A Nanobody Against Integration Host Factor: Side Chains at a Mixed Surface

The target is integration host factor from Eggerthellaceae, a member of a family of DNA-bending proteins. The site considered here poses a mixed chemical problem. Phenylalanines, a proline and small aliphatic residues make a greasy surface, yet acidic side chains and exposed backbone groups lie among them. A binder must cover the first without stranding the second. The binder is a nanobody, a single antibody domain that makes contact mostly through three loops, CDR1, CDR2 and CDR3. Every structure and every binding outcome below came from computation; none was measured.

Target sequence: MSARKARAALKVRIKIGEVFVADAMAHPDAQDMRVKQFIMAFPGFGCARAEAVMRAAKIAETRRVRSLGTRQRSRLVEILAQG
Starting nanobody: QVQLVESGGGLVQAGGSLRLSCAASGLNFILQLMGWFRQAPGKEREFVAAITRVGRTNYADSVKGRFTISRDNSKNTQYLQMNSLKPEDTAVYYCAALLTSDPTNPDSVHYWGQGTQVTVSS

Modelled complex:
């Protein structure tokens, strides 16, 4: 399966509630995603909310999930989980 | 801050029923795998039931057919209907919220409630 198809399949599973925030963050197919794209895979997160989350987590617009440090990953998980 | 507040526990005779509720606040409820764990005196906390955002359920073998988990996403609340209760169901029941897909390990629970006592007399 191509990387593009694998990422698309993961996004569907996240949207329908099969893959949860912590599992999604660790998932191999999420690592090359832009962080904004990753956040928008979750239900209720459109572009504006995703940008707000990135500002709150202090994550630059161009970052990919694989480039996030442990502290940033934890902060992102908590922001998504709390809302 | 995140709060999970259980209610509905109490004393009931064997064969009876109870319905537990857990009201959640301060979290994005639809992103949680919601569940119930229980802990009997002198035992480790054990998985009871879990339910996904879309209503897919998972149960411990010891409660299948007797317990039913449900959730109301509009009220940020989950429920555990416990029927045909047995003395071995006596425990503190804990509301749990998970951010992983494996509900059975208590170490995977991200948020815990304070617990509610259920006591089943013979």
């Amino acid at each position: 399966m191509s990387a593009r198809k694998a990422r698309a399949a993961l996004k569907v599973r996240i949207k329908i509630g099969e893959v949860f925030v912590a599992d999604a963050m660790a998932h191999p197919d999420a690592q090359d995603m832009r962080v904004k794209q990753f956040i928008m895979a979750f239900p209720g997160f459109g572009c504006a909310r995703a940008e707000a989350v990135m500002r709150a987590a202090k994550i630059a617009e161009t970052r990919r999930v694989r480039s996030l440090g442990t502290r940033q990953r934890s902060r992102l998980v908590e922001i998504l989980a709390q809302g | 801050q995140v709060q999970l507040v259980e209610s509905g526990g109490g004393l009931v005779q064997a064969g009876g029923s109870l319905r537990l509720s857990c009201a959640a606040s301060g979290l994005n409820f639809i992103l949680q795998l919601m569940g119930w764990f229980r802990q009997a005196p002198g035992k480790e906390r054990e998985f009871v039931a879990a339910i996904t955002r879309v209503g897919r359920t998972n149960y411990a073998d010891s409660v299948k057919g007797r317990f039913t988990i449900s959730r109301d996403n509009s009220k940020n609340t989950q429920y555990l209907q416990m029927n045909s209760l047995k003395p071995e169901d006596t425990a503190v029941y804990y509301c749990a919220a998970l951010l992983t897909s494996d509900p059975t390990n208590p170490d995977s629970v991200h948020y815990w409630g304070q617990g509610t006592q259920v006591t089943v007399s013979s």

Residues are numbered sequentially along each chain. In the starting model, CDR1 of the binder lay over the target's Phe20, Phe42, Pro43, Phe45 and Leu80. CDR2 supplied Arg53 and Arg56, the latter in a salt bridge with the target's Glu18. CDR3 reached Val21, Ala22, Asp23 and Glu78. Each step below made its replacement in the current lead, the best design up to that point.

1. The first replacement, L27V, was in CDR1, where the binder's Leu27 only grazed the target's Ala81 and Gln82. It was through L27V that the binder was modified, and its predicted affinity for the target fell by a large margin. The start remained the current lead. The model could not place Val27 reliably. Valine is smaller than leucine, but so slight a contact does not explain so large a loss.

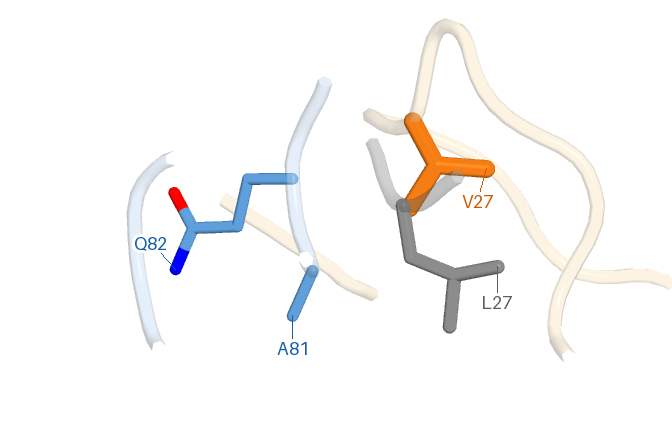
L27V laid onto the earlier design's pose, with the old side chain in gray, the new one in orange and the target's Ala81 and Gln82 in blue. Throughout, dashed lines are the polar contacts of just the one model drawn; the discussion ignores those that don't recur across predictions.

2. Next came I30R, also in CDR1. The binder's Ile30 had rested against the target's Pro43. For the I30R variant, binding to the target probably deteriorated, and the predicted drop was large. The lead was unchanged. No dependable placement emerged for Arg30; a likely reason is that a charged side chain suits the apolar proline less well than isoleucine does.

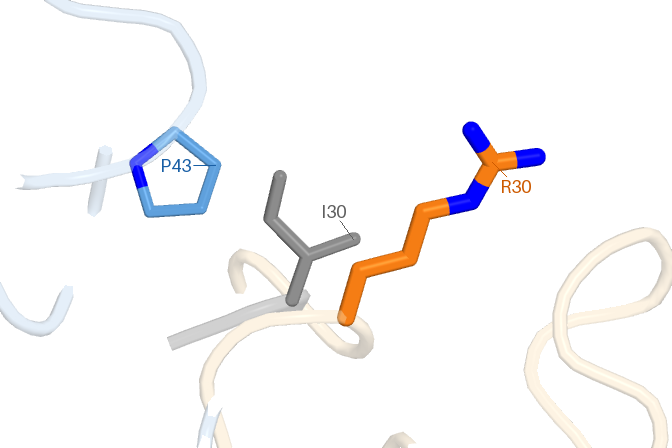
Close-up of I30R beside the target's Pro43.

3. N28D put an acid in place of an amide in CDR1. The binder's Asn28 had touched the target's Ala81 and shared a hydrogen bond with it, backbone to backbone. With N28D applied to the binder, binding was predicted to go down steeply, and the replacement was dropped. The position of Asp28 was left uncertain. The replacement added a negative charge, but the earlier contacts do not show why that should cost so much.

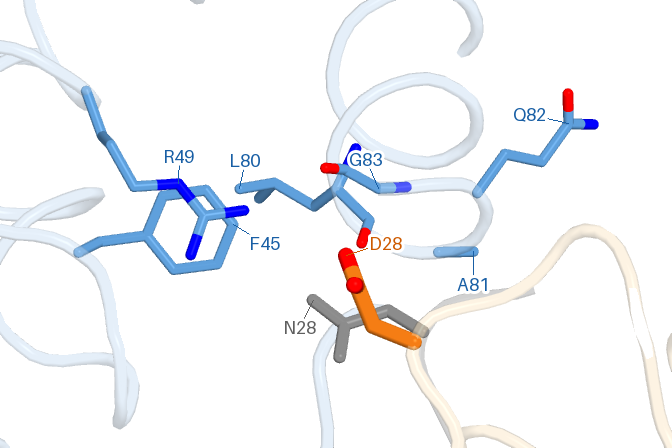
N28D laid onto the earlier design's pose, near the target's Arg49, Leu80, Ala81 and Gly83.

4. L33W enlarged a CDR1 side chain that had sat against the target's Phe20. Relative to the current lead, L33W made the binder a much poorer predicted binder of the target, so Leu33 was kept. The model gave no trustworthy position for Trp33. Tryptophan is aromatic and could in principle suit a phenylalanine, so its bulk is the likelier difficulty.

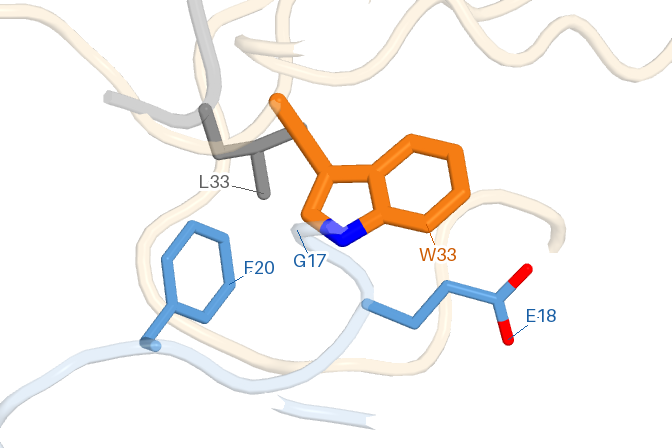
Close-up of L33W with the target's Gly17, Glu18 and Phe20.

5. L33V tried the opposite change in size at the same place, again starting from leucine against the target's Phe20. It was through L33V that the binder was modified, and its affinity was predicted to fall far below the lead's. Leu33 stayed. Val33 had no reliable placement either. Valine is still greasy but shorter, which suggests that size matters here as well as greasiness.

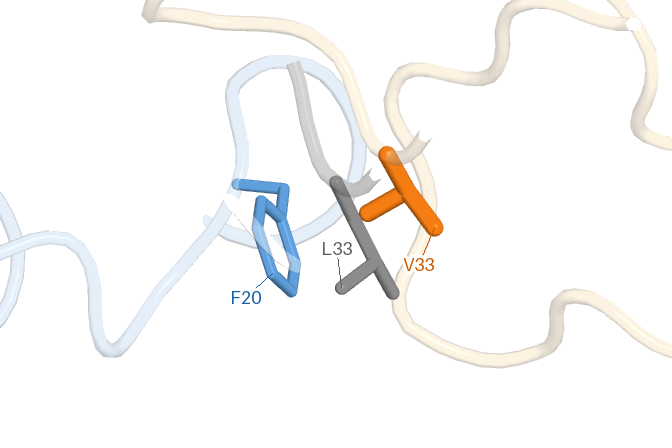
Close-up of L33V with the target's Phe20.

6. L33D exchanged the same leucine, and its contact with the target's Phe20, for a small acid. For the L33D variant, binding to the target probably deteriorated, again by a wide predicted margin. The lead carried on unaltered. Asp33 could not be positioned with confidence. A charged carboxylate is probably a poor partner for an aromatic ring.

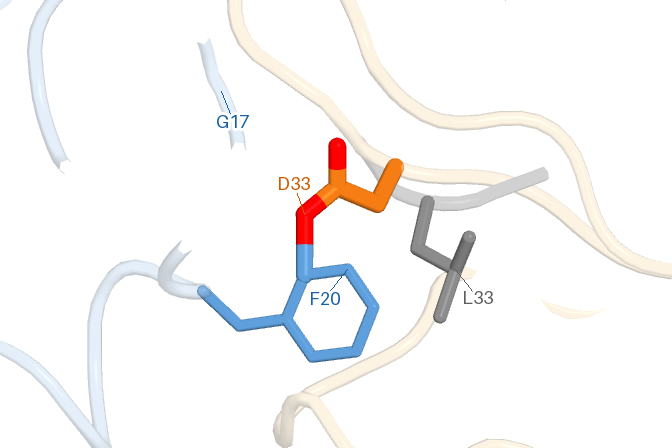
Close-up of L33D with the target's Gly17 and Phe20.

7. Q32E concerned the neighbouring CDR1 residue. The side chain of the binder's Gln32 had made a hydrogen bond to the backbone of the target's Ala81. With Q32E applied, binding was predicted to go down sharply, and Gln32 was retained. The pose of Glu32 was unresolved. Glutamate is close to glutamine in size, so the new negative charge is the likelier cause.

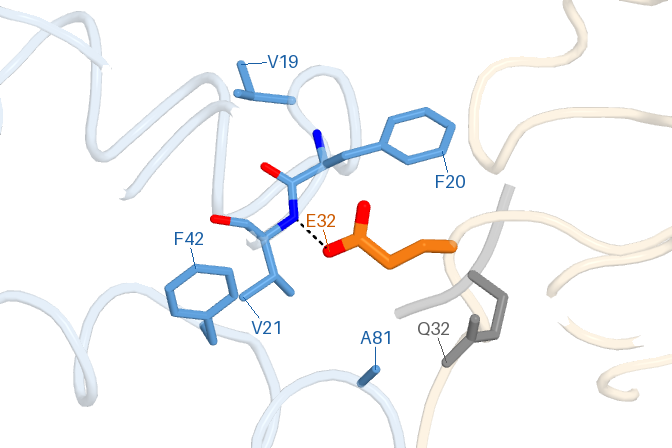
Close-up of Q32E with the target's Phe20, Val21, Phe42 and Ala81.

8. T100R moved to CDR3, where the binder's Thr100 had touched the target's Asp23. Relative to the current lead, T100R made the binder a better predicted binder of the target, by a plain margin, and it became the new lead. Arg100 touched Ala22 and Asp23 and formed a salt bridge with Asp23. Opposite charges offer a likely reason. Elsewhere, Asn28 gained contact with the target's Gly83, while Leu99 lost its backbone hydrogen bond with Val21.

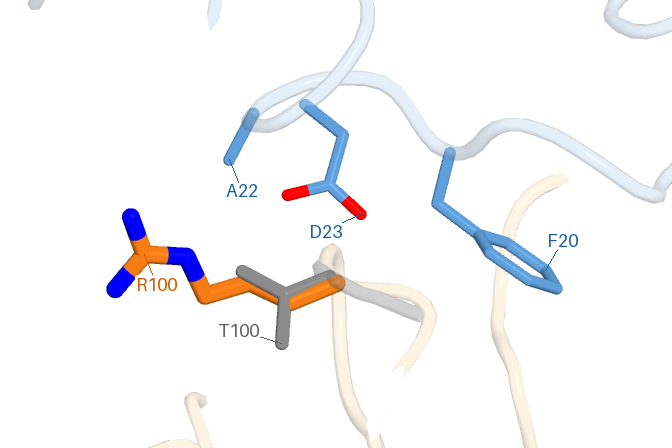
Close-up of T100R with the target's Phe20, Ala22 and Asp23.

9. Q32F + Y111W brought two replacements together, in CDR1 and CDR3. Gln32 still held the backbone of the target's Ala81, and the binder's Tyr111 had hydrogen bonds to Glu78 and Gln82. It was through Q32F + Y111W that the binder was modified, and its predicted affinity rose greatly. Both were carried forward. Phe32 now lay against Ala81, and Trp111 against Ala81 and Gln82. The pair may have gained by trading polar contacts for greasy ones, but their shares cannot be separated.

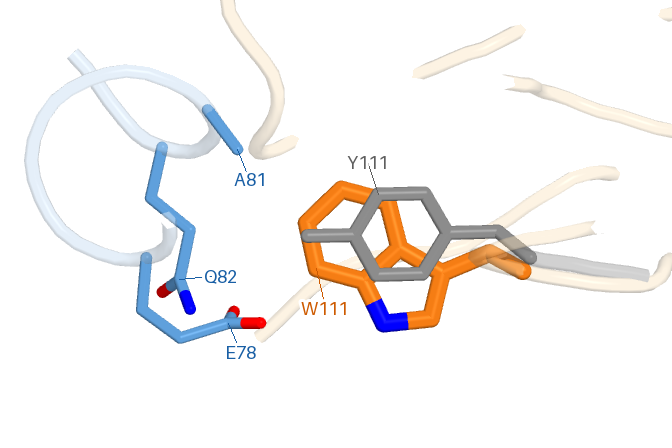
Close-up of Y111W with the target's Glu78, Ala81 and Gln82.

10. S101I affected a CDR3 serine that held the target's Asp23 twice, by its backbone and by its side chain. For the S101I variant, binding to the target probably deteriorated, with a large predicted loss, and Ser101 was kept. Ile101 kept the backbone hydrogen bond and touched Phe20, but the side-chain bond was gone. Isoleucine has no polar group with which to replace it, a likely part of the cost.

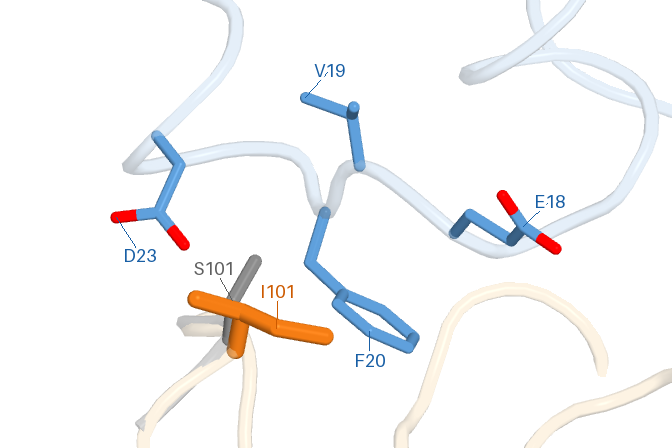
Close-up of S101I with the target's Glu18, Phe20 and Asp23.

11. L27F + F32D changed two CDR1 positions at once. Leu27 made its marginal contact with the target's Ala81 and Gln82, and Phe32 lay against Ala81. With L27F + F32D applied, binding was predicted to go down heavily, and neither was kept. Neither new side chain had a settled pose. Aspartate cannot offer phenylalanine's greasy surface, but the pair does not show which change did the harm.

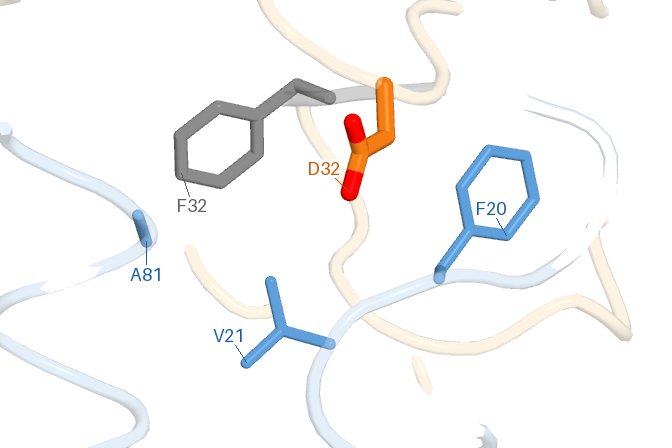
Close-up of F32D with the target's Phe20, Val21 and Ala81.

12. L27I returned to Leu27 alone, with its slight contact with the target's Ala81 and Gln82. Relative to the current lead, L27I made the binder a roughly equivalent predicted binder of the target, and the lead stayed as it was. Ile27 made the same light contact, while the binder's Leu31 lost its touch on Phe45. Isoleucine matches leucine in size and greasiness, which probably explains the small effect.

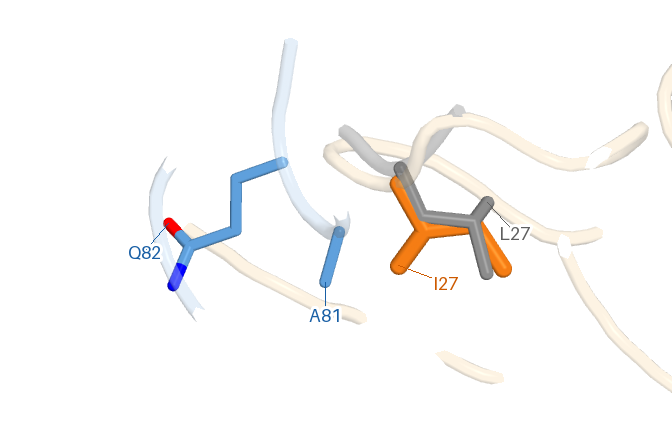
Close-up of L27I with the target's Ala81 and Gln82.

13. R53G stripped a CDR2 side chain. The binder's Arg53 had bonded to the backbone of the target's Lys15 and touched Ile16 and Pro43. It was through R53G that the binder was modified, and its predicted affinity fell a long way. Arg53 remained in the lead. Gly53 held no lasting contact with the target, though the binder's Val54 gained one with Ile16. Glycine has no side chain with which to make up the loss.

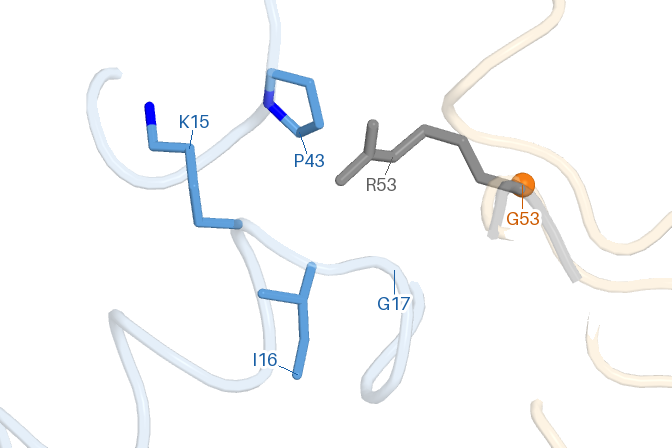
Close-up of R53G with the target's Lys15, Ile16 and Pro43.

14. L99Y took the place of a CDR3 leucine that touched the target's Val21 and shared a backbone-to-backbone hydrogen bond with Ala22. For the L99Y variant, binding to the target probably deteriorated, and the predicted fall was large. Leu99 was kept. Tyr99 touched Ala22, but the contact with Val21 and the backbone bond were missing. Tyrosine's greater bulk may have disturbed the fit.

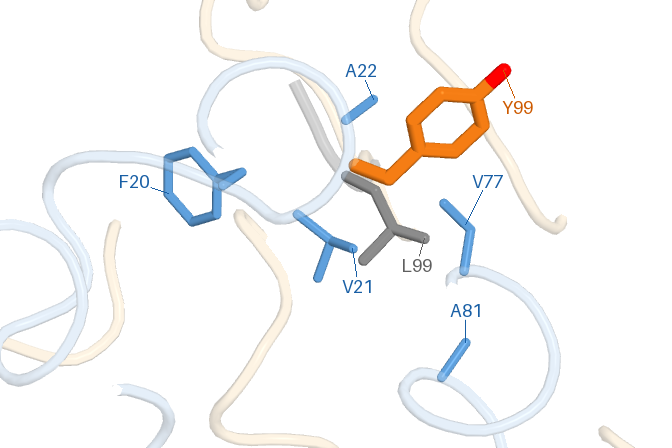
Close-up of L99Y with the target's Val21, Ala22 and Ala81.

15. R53N went back to Arg53, with its bond to the backbone of the target's Lys15 and its contacts with Ile16 and Pro43. With R53N applied, binding was predicted to go up by a plain margin, and the variant became the current lead. Asn53 touched Phe20, and Val54 touched Ile16. The side chain of Arg56 gave up its salt bridge with Glu18 and bonded to the backbone of Ile16. A short polar side chain may suit this spot better than a long charged one or none.

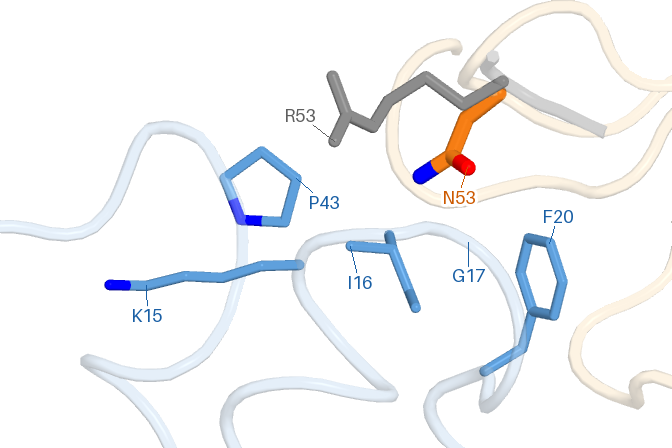
Close-up of R53N with the target's Lys15, Ile16, Phe20 and Pro43.

16. L31R + R56S joined a CDR1 replacement to a CDR2 one. The binder's Leu31 lay among the target's Phe42, Pro43, Phe45 and Leu80, and Arg56 held the backbone of Ile16. Relative to the current lead, L31R + R56S made the binder a far poorer predicted binder of the target, and the lead from step 15 stood. Neither new residue was placed reliably. A charge among greasy residues and a shortened side chain are both plausible faults, and they cannot be told apart here.

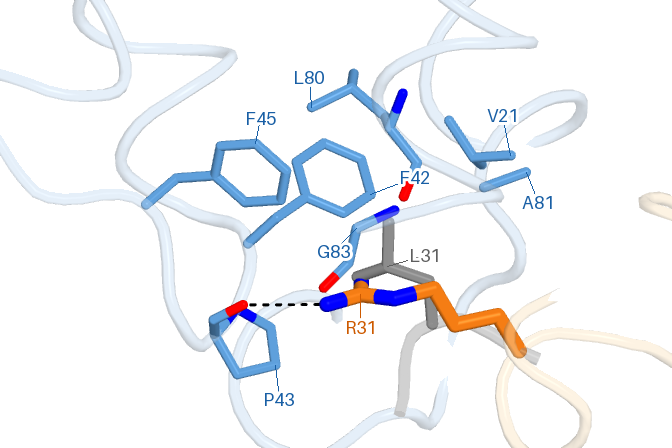
Close-up of L31R with the target's Phe42, Pro43, Phe45 and Leu80.

The best design overall was therefore the one from step 15, carrying T100R, Q32F, Y111W and R53N. It was predicted to bind far better than the start.

Final nanobody: QVQLVESGGGLVQAGGSLRLSCAASGLNFILFLMGWFRQAPGKEREFVAAITNVGRTNYADSVKGRFTISRDNSKNTQYLQMNSLKPEDTAVYYCAALLRSDPTNPDSVHWWGQGTQVTVSS

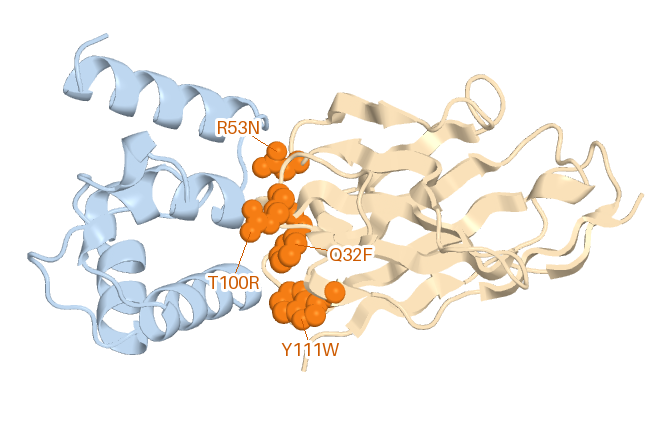
The whole final complex, with the target in pale blue, the binder in pale orange and the side chains that differ from the start as orange spheres.

What does this target want from a binder? In CDR1, the predictions favor greasy side chains of the right size. Leu33 against Phe20 tolerated neither a larger, a smaller nor an acidic replacement. Ile30 suited Pro43 better than arginine did. Leu31 covers the Phe42, Pro43, Phe45 and Leu80 patch, though its one test was tied to the loss of Arg56. At position 27, isoleucine served as well as leucine, while valine did not in the earlier background. Asn28 is best left alone, for reasons the contacts leave open.

Around Ala81 and Gln82, the predictions favor the aromatic pair Phe32 and Trp111, credited jointly. Acids at position 32 did poorly, although one of them came with a second change.

In CDR2, a short polar residue at position 53 was favored over both arginine and glycine. In CDR3, the predictions favor Leu99 near Val21 and Ala22, Ser101 for its hydrogen bonds to Asp23, and arginine at position 100. That arginine's salt bridge with Asp23 is absent from the final model's contacts, although it still touches Ala22 and Asp23, so charge may be only part of its value.

The things to avoid are charges set against the greasy patch, changes of size at Leu33, and the loss of the polar side chain at Ser101.